# Design review: a minibinder for an Acidobacteriota isomerase

The target is 1-(5-phosphoribosyl)-5-[(5-phosphoribosylamino)methylideneamino] imidazole-4-carboxamide isomerase from Acidobacteriota. Its site spans helices, strands and loops, mixing aromatic side chains with lysines and arginines.

Target sequence: MKIYPTLNLQHGAVVSTAGLGGVCPQTPLEVAERLIDEGATRLALVDVDAAMGRGNNRELIGQILQRCHARERKVCVQVAGGVRSSDQAQFFIDLGATWLVVGTILHKSPMVSEQLMARFQSYLTAAIDARGGKVHRSGWVDTTTLTALELAQRAKAYGFRRLLFVDIPEDTETDPDFQTAQDLAAATGLPLVMGGSLTTPRHLEAVHAHHGLKGALVDALLFQQDPSLLAFLQATCA

Starting binder, 72 residues: MARKLTLAQAIARYPFLADVIEELAEYAAAGKPELLELPDGRFFVIDSDGISLSGPLDEPERQRALDEVRRR

Here is the predicted structure of the unmutated complex.
Amino acid sequence: MKIYPTLNLQHGAVVSTAGLGGVCPQTPLEVAERLIDEGATRLALVDVDAAMGRGNNRELIGQILQRCHARERKVCVQVAGGVRSSDQAQFFIDLGATWLVVGTILHKSPMVSEQLMARFQSYLTAAIDARGGKVHRSGWVDTTTLTALELAQRAKAYGFRRLLFVDIPEDTETDPDFQTAQDLAAATGLPLVMGGSLTTPRHLEAVHAHHGLKGALVDALLFQQDPSLLAFLQATCA
Amino acid sequence: MARKLTLAQAIARYPFLADVIEELAEYAAAGKPELLELPDGRFFVIDSDGISLSGPLDEPERQRALDEVRRR
Repeated sequence: MKIYPTLNLQHGAVVSTAGLGGVCPQTPLEVAERLIDEGATRLALVDVDAAMGRGNNRELIGQILQRCHARERKVCVQVAGGVRSSDQAQFFIDLGATWLVVGTILHKSPMVSEQLMARFQSYLTAAIDARGGKVHRSGWVDTTTLTALELAQRAKAYGFRRLLFVDIPEDTETDPDFQTAQDLAAATGLPLVMGGSLTTPRHLEAVHAHHGLKGALVDALLFQQDPSLLAFLQATCA
Repeated sequence: MARKLTLAQAIARYPFLADVIEELAEYAAAGKPELLELPDGRFFVIDSDGISLSGPLDEPERQRALDEVRRR
């Protein structure tokens, strides 16, 4: 199983999706370097500003990638947010990204999805952001009837070989939606990485127990708060 | 002269691509050759018996290589 400590980047800072209060006092570089020093061989970077269409953190992502590149050991980095064209994909690949995540264009821009797949298939992961098995709405199209399964099948039809399921719980007390994750993996036959709702070692054990679930995204700041979560990360790193 | 690399040798050259190289090697072992473009304009052709490093290519040569992989 592959674990990706996830840095959500907004306005040049790390923000938490796990209900941690306040602004993180560490710089994103400090957070990334500390995780790598503690044994992380993988990171996920999410450009929240680019995903929302409200600016970007590309220079910062480039700095993090360069720091990972300078290490003589494996550090694989997944980049999400702002990959909507061949030029944007090439930009991150040239900086040394391992994986690129494609989200909103899967249902909004079939032509762009085909263009990216035509050249960058090996790098691409299709993101399915869902709640209760229904895709989160991001446009005018009636996405309230679009299921996570339908979007995953479209991603497979475009040629994606890898899925990211971002589980969006109703509140912090909602259990992770492992059923949707399993259904997506089974129906497509594709390896699936799960994120959005995973906060504890027991959640990661559940991911590990499912054959179609190949990895997990976990809020990077949680590893500083929970020694058992950090120990789980260290035990899974080769 | 281009020589085939082992999986470990390819990863040693591009450690930040280890996970994608490993995944493509699994696909190639079960099927047809895979192509991975690299940051420096070179590319890997990954097949069941090793990894070839080629390029850098001009744009028409790159397009032909991509088209050939897709036909498989």

All structures and outcomes are computed rather than measured, with each effect drawn from comparing predicted interfaces. Every step edits the current lead, initially the starting binder.

## The second helix, second strand and nearby loop

Step 1 puts alanine in place of Leu24, phenylalanine in place of Tyr27, isoleucine in place of Leu38 and glycine in place of Leu66. Following these edits, the target is predicted to be bound far worse than by the current lead. No reliable pose emerges. Binder Leu24 originally rests against target Ser122, and binder Tyr27 hydrogen-bonds to the backbone of target Arg161. Glycine may also loosen the binder's third helix, but no cause is isolated.

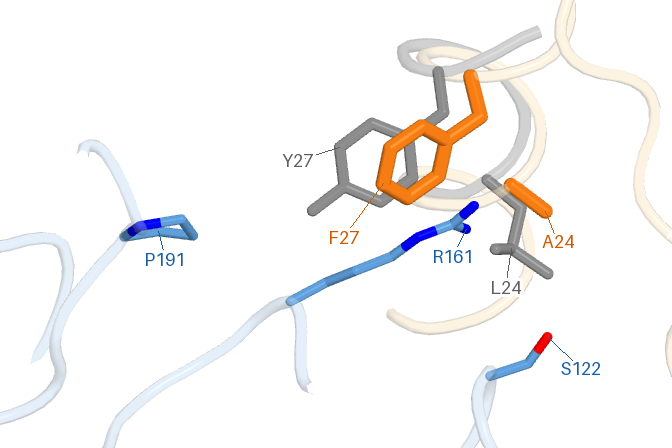
Binder edits Tyr27 to phenylalanine and Leu24 to alanine, overlaid near target Ser122 and Arg161, with old side chains gray, new ones orange and target residues blue. Dashes in these pictures mark polar contacts in a single prediction; the description keeps to bonds found in a majority of the models.

Step 2 brings glutamate in place of Ala18 and Leu66, aspartate in place of Pro39 and valine in place of Arg62. Modelled with the target, this variant seems a far weaker binder, with no dependable placement. Binder Pro39 lies against target Asp94, so an aspartate there could be repelled.

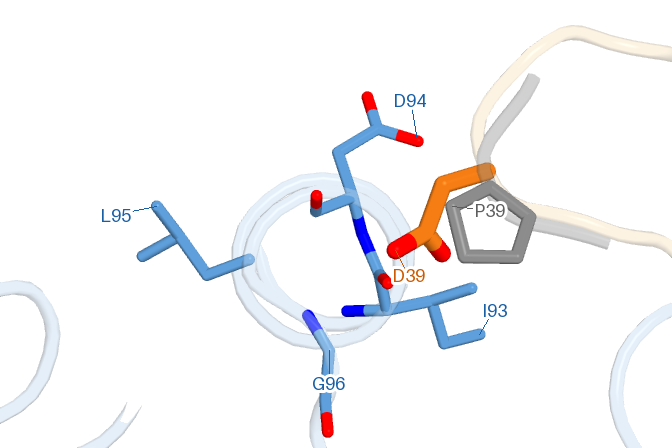
Aspartate in place of binder Pro39, overlaid near target Ile93 and Asp94.

Step 3 uses tryptophan in place of Phe16, alanine in place of Leu24 and asparagine in place of Glu34. The variant probably binds more strongly, by prediction, and becomes the current lead. In the binder's loop, Trp16 keeps the packing on target His69 and Gly96 and the backbone hydrogen bond to Thr98, perhaps covering more surface with its larger ring. Binder Asn34 trades a salt bridge with target Arg161 for a hydrogen bond and packing. Binder Ala24 loses touch with the target, while Asp19 gains a salt bridge to target Lys2. The edits share the credit.

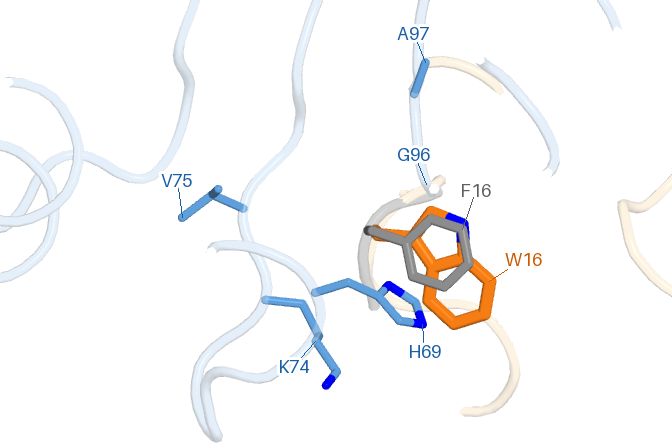
Tryptophan in place of binder Phe16, beside target His69, Lys74 and Gly96.

Step 4 puts leucine in place of Val20 and tyrosine in place of Glu37. The pair makes predicted binding weaker. On the binder's second helix, Leu20 meets the same target residues as valine: Thr98, Trp99, Ser122 and Tyr123. On its second strand, Tyr37 keeps the backbone hydrogen bond to target Tyr123 but cannot form the salt bridge to Arg119, a plausible cost.

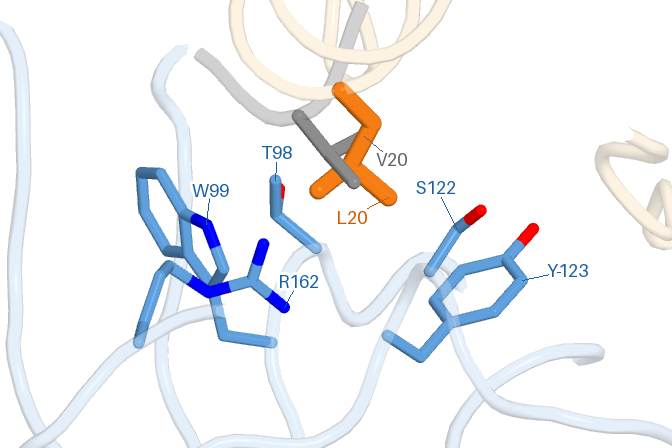
Leucine in place of binder Val20, among target Thr98, Trp99, Ser122 and Tyr123.

## The charged contacts and the second strand

Step 5 introduces valine in place of Asp19 and tryptophan in place of Glu59. The variant roughly keeps its predicted affinity, and the current lead stands. Binder Val19 retains packing on target Trp99 but gives up salt bridges to Lys2 and Arg42 and a hydrogen bond to Tyr4. Trp59, on the binder's third helix, settles against target Ala118 and Arg119, which may offset the loss.

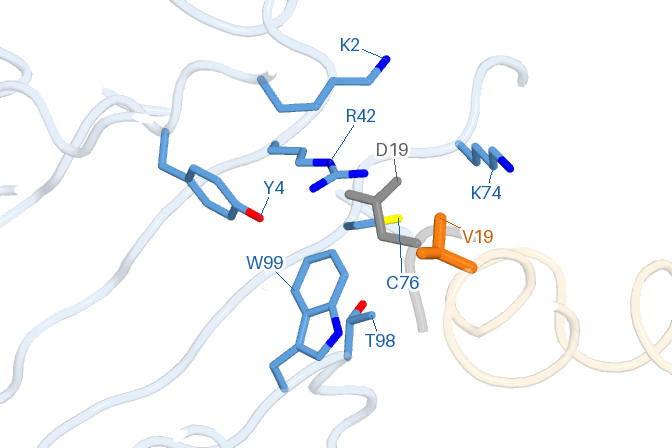
Valine in place of binder Asp19, near target Lys2, Arg42 and Trp99.

Step 6 has isoleucine in place of Leu38 and lysine in place of Glu59. Following these edits, the target is expected to be bound worse than by the current lead. Before and after, these binder positions only graze target Tyr123 and Arg119 respectively, so the contacts do not explain the drop.

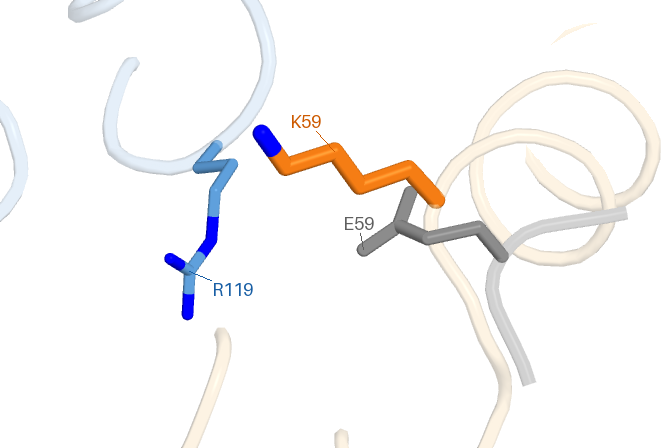
Lysine in place of binder Glu59, near target Arg119.

Step 7 puts glutamine in place of Glu37 and tyrosine in place of Leu38. Modelled in complex, the variant appears a far weaker binder and finds no convincing pose. Glutamine resembles glutamate but lacks the charge that pairs with target Arg119. The bulkier tyrosine could also contribute.

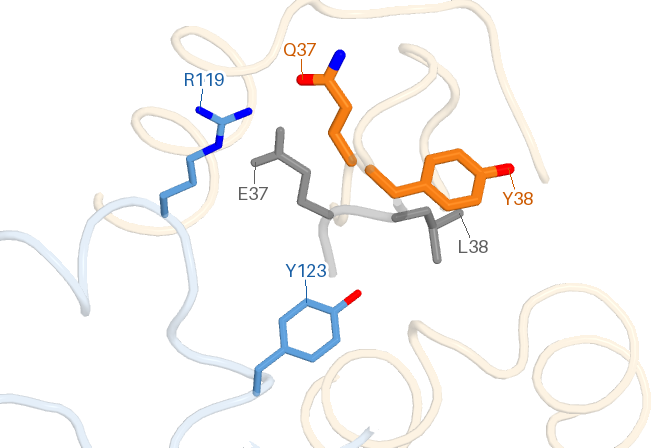
Glutamine and tyrosine in place of binder Glu37 and Leu38, overlaid near target Arg119 and Tyr123.

Step 8 combines glutamate in place of Trp16, glutamine in place of Asn34 and Ile51, and tyrosine in place of Arg62. The variant probably binds far less strongly, and the model cannot place it reliably. A small acid would poorly replace the ring lying on target His69 and Gly96, though the other edits cloud that inference.

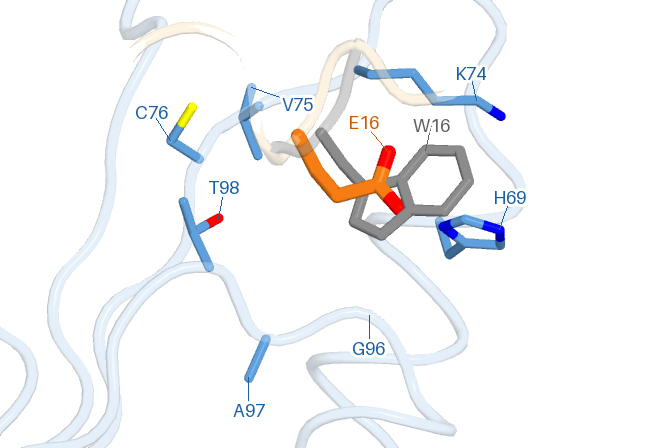
Glutamate in place of binder Trp16, overlaid near target His69, Lys74 and Gly96.

Step 9 brings aspartate in place of Glu22, alanine in place of Tyr27, tryptophan in place of Glu37 and lysine in place of Pro39. These make predicted binding far weaker, leaving the pose uncertain. In the current lead, the four positions form salt bridges with target Lys2 and Arg119 and rest on Arg161 and Ile93. Any of these contacts might be missed.

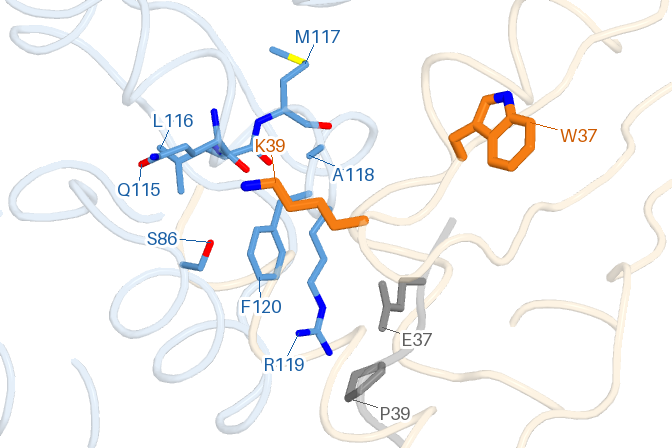
Lysine and tryptophan in place of binder Pro39 and Glu37, overlaid near target Ala118, Arg119 and Phe120.

## The third helix, second strand and loops

Step 10 uses methionine in place of Lys32, phenylalanine in place of Leu35, threonine in place of Ser52 and arginine in place of Leu66. The variant gains predicted affinity and becomes the current lead. Binder Arg66 now lies against target Arg119 despite their like charges, and Met32 brushes target Arg161. Binder position 35 loses its backbone hydrogen bond to target Ser122, and position 52 remains without steady contact. New packing by binder Leu17, Glu37 and Pro39, on target Tyr123, Phe120 and Asp94 respectively, may reflect better seating.

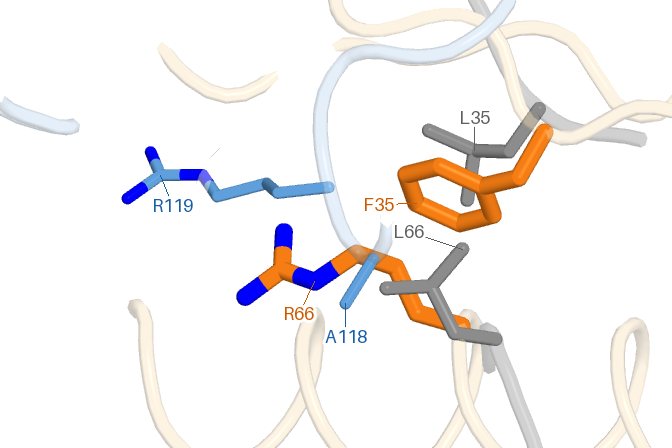
Arginine and phenylalanine in place of binder Leu66 and Leu35, overlaid with target Ala118 and Arg119.

Step 11 puts glutamate in place of Trp16 and asparagine in place of Glu37. Following both edits, the target is predicted to be bound far worse than by the current lead. No trustworthy pose remains. The binder gives up both its ring against target His69 and its charge against Arg119, and either could matter.

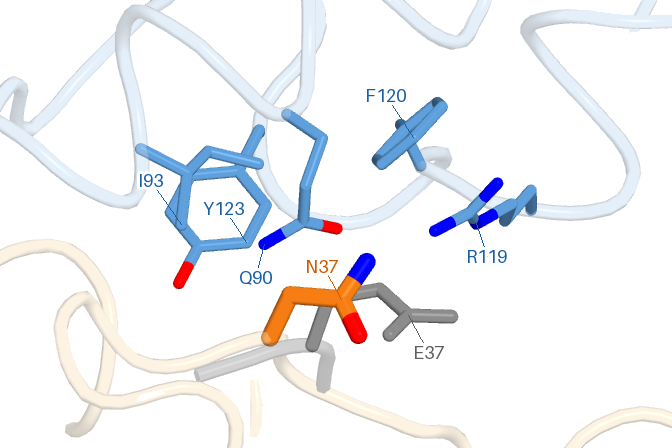
Asparagine in place of binder Glu37, overlaid near target Arg119, Phe120 and Tyr123.

Step 12 has phenylalanine in place of Trp16, aspartate in place of Glu23 and leucine in place of Arg66. Modelled with the target, it seems about equal as a binder, so the current lead stays. Binder Phe16 loses target Lys74 but holds His69 and Gly96, Asp23 meets target Trp99, and Leu66 still covers target Arg119. Neither tryptophan at 16 nor arginine at 66 looks indispensable.

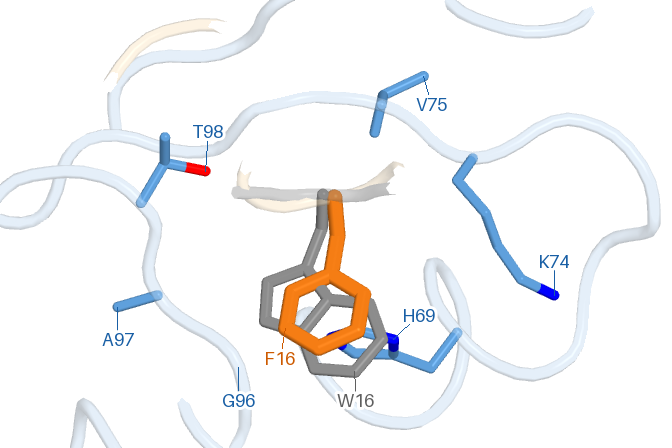
Phenylalanine in place of binder Trp16, near target His69, Lys74 and Gly96.

Step 13 pairs aspartate in place of Ala30 with leucine in place of Arg66. By prediction, the variant probably binds far less strongly, and its placement is unresolved. Leucine was tolerated in step 12, so suspicion falls on aspartate. Binder Ala30 has no steady target contact, but aspartate, a poor helix former, might unsettle the second helix.

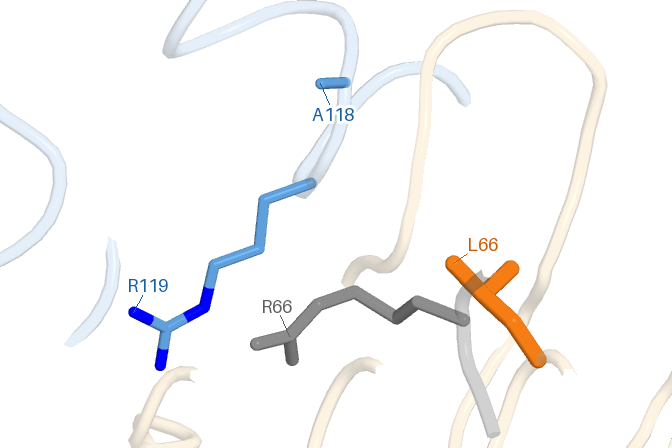
Leucine in place of binder Arg66, overlaid near target Ala118 and Arg119.

Step 14 combines glutamate in place of Trp16, aspartate in place of Glu23, and leucine in place of Tyr27 and Arg66. Together they make predicted binding far weaker. The binder shifts: its Glu16 leaves target His69 and Gly96, Asp23 reaches target Lys214, Leu27 extends to target Leu190 and Pro191, and Leu66 moves to target Gln121. Only positions 16 and 27 differ from step 12, suggesting that at least one of those rings helps set the pose.

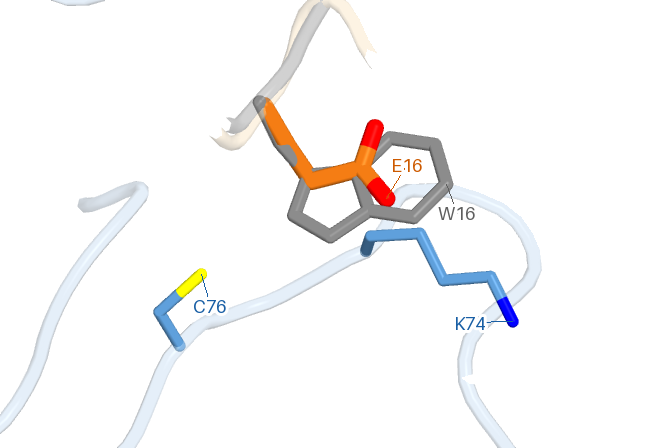
Glutamate in place of binder Trp16, overlaid with target Lys74 and Cys76.

## The contacts around target Trp99 and Tyr123

Step 15 puts leucine in place of Val20 and valine in place of Leu36. The variant gains predicted affinity and becomes the current lead. Binder Leu20 nestles against target Trp99, Ser122 and Tyr123, no longer meeting Thr98, while Val36 keeps the contact with Tyr123. The smaller valine may make room for leucine. Since Leu20 also featured in step 4, its value may depend on its neighbors or on keeping binder Glu37.

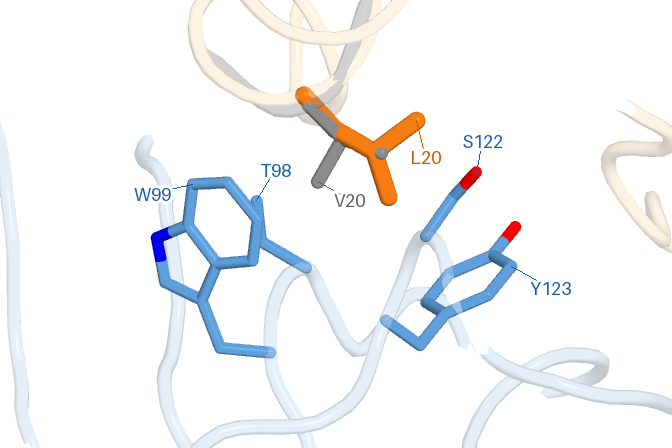
Leucine in place of binder Val20, near target Trp99, Ser122 and Tyr123.

Step 16 brings glutamate in place of Asp19, phenylalanine in place of Ala24 and Leu38, and tyrosine in place of Arg70. Following these edits, the target is expected to be bound far worse than by the current lead. The model offers no credible pose. Added bulk may crowd the interface, disturbing binder Asp19's salt bridges or Leu38's backbone hydrogen bond to target Gln90.

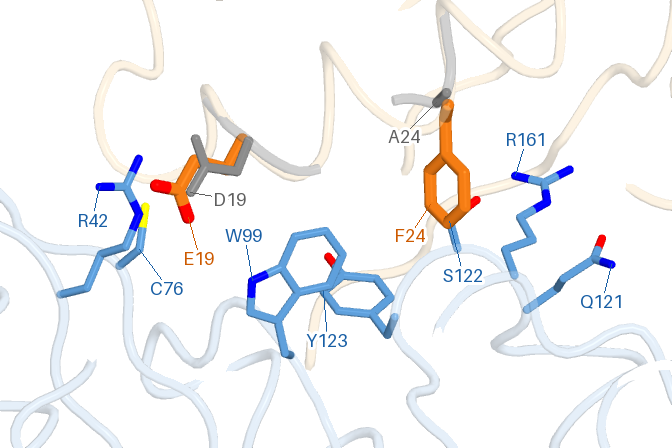
Glutamate and phenylalanine in place of binder Asp19 and Ala24, overlaid near target Arg42, Trp99 and Ser122.

## What this target wants

The best design comes from step 15 and carries the edits of steps 3, 10 and 15. Its modelled interface is confident, and its predicted binding far exceeds that of the starting binder.

Final sequence: MARKLTLAQAIARYPWLADLIEEAAEYAAAGMPNFVELPDGRFFVIDSDGITLSGPLDEPERQRARDEVRRR

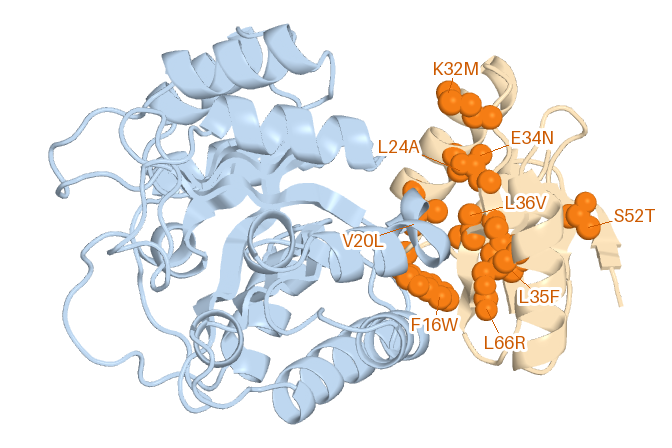
The final complex, with the target pale blue, the binder pale orange and side chains that differ from the start as orange spheres.

The predictions favor an aromatic ring at binder position 16, against target His69 and Gly96, and aliphatic side chains at 17, 20 and 36 around target Tyr123, with Leu20 also reaching Trp99. They favor glutamate at binder position 37, paired with target Arg119: every variant replacing it fares worse, though always with other edits. Binder Tyr27 and Asn34 suit target Arg161, and binder Pro39 suits target Ile93 and Asp94. Binder Asp19 complements target Lys2 and Arg42, though its loss is tolerated alongside Trp59.

The predictions argue against glutamate at binder position 16, isoleucine or aromatic rings in place of Leu38, and aspartate at 30. Because no edit was tested alone, these preferences remain inferences.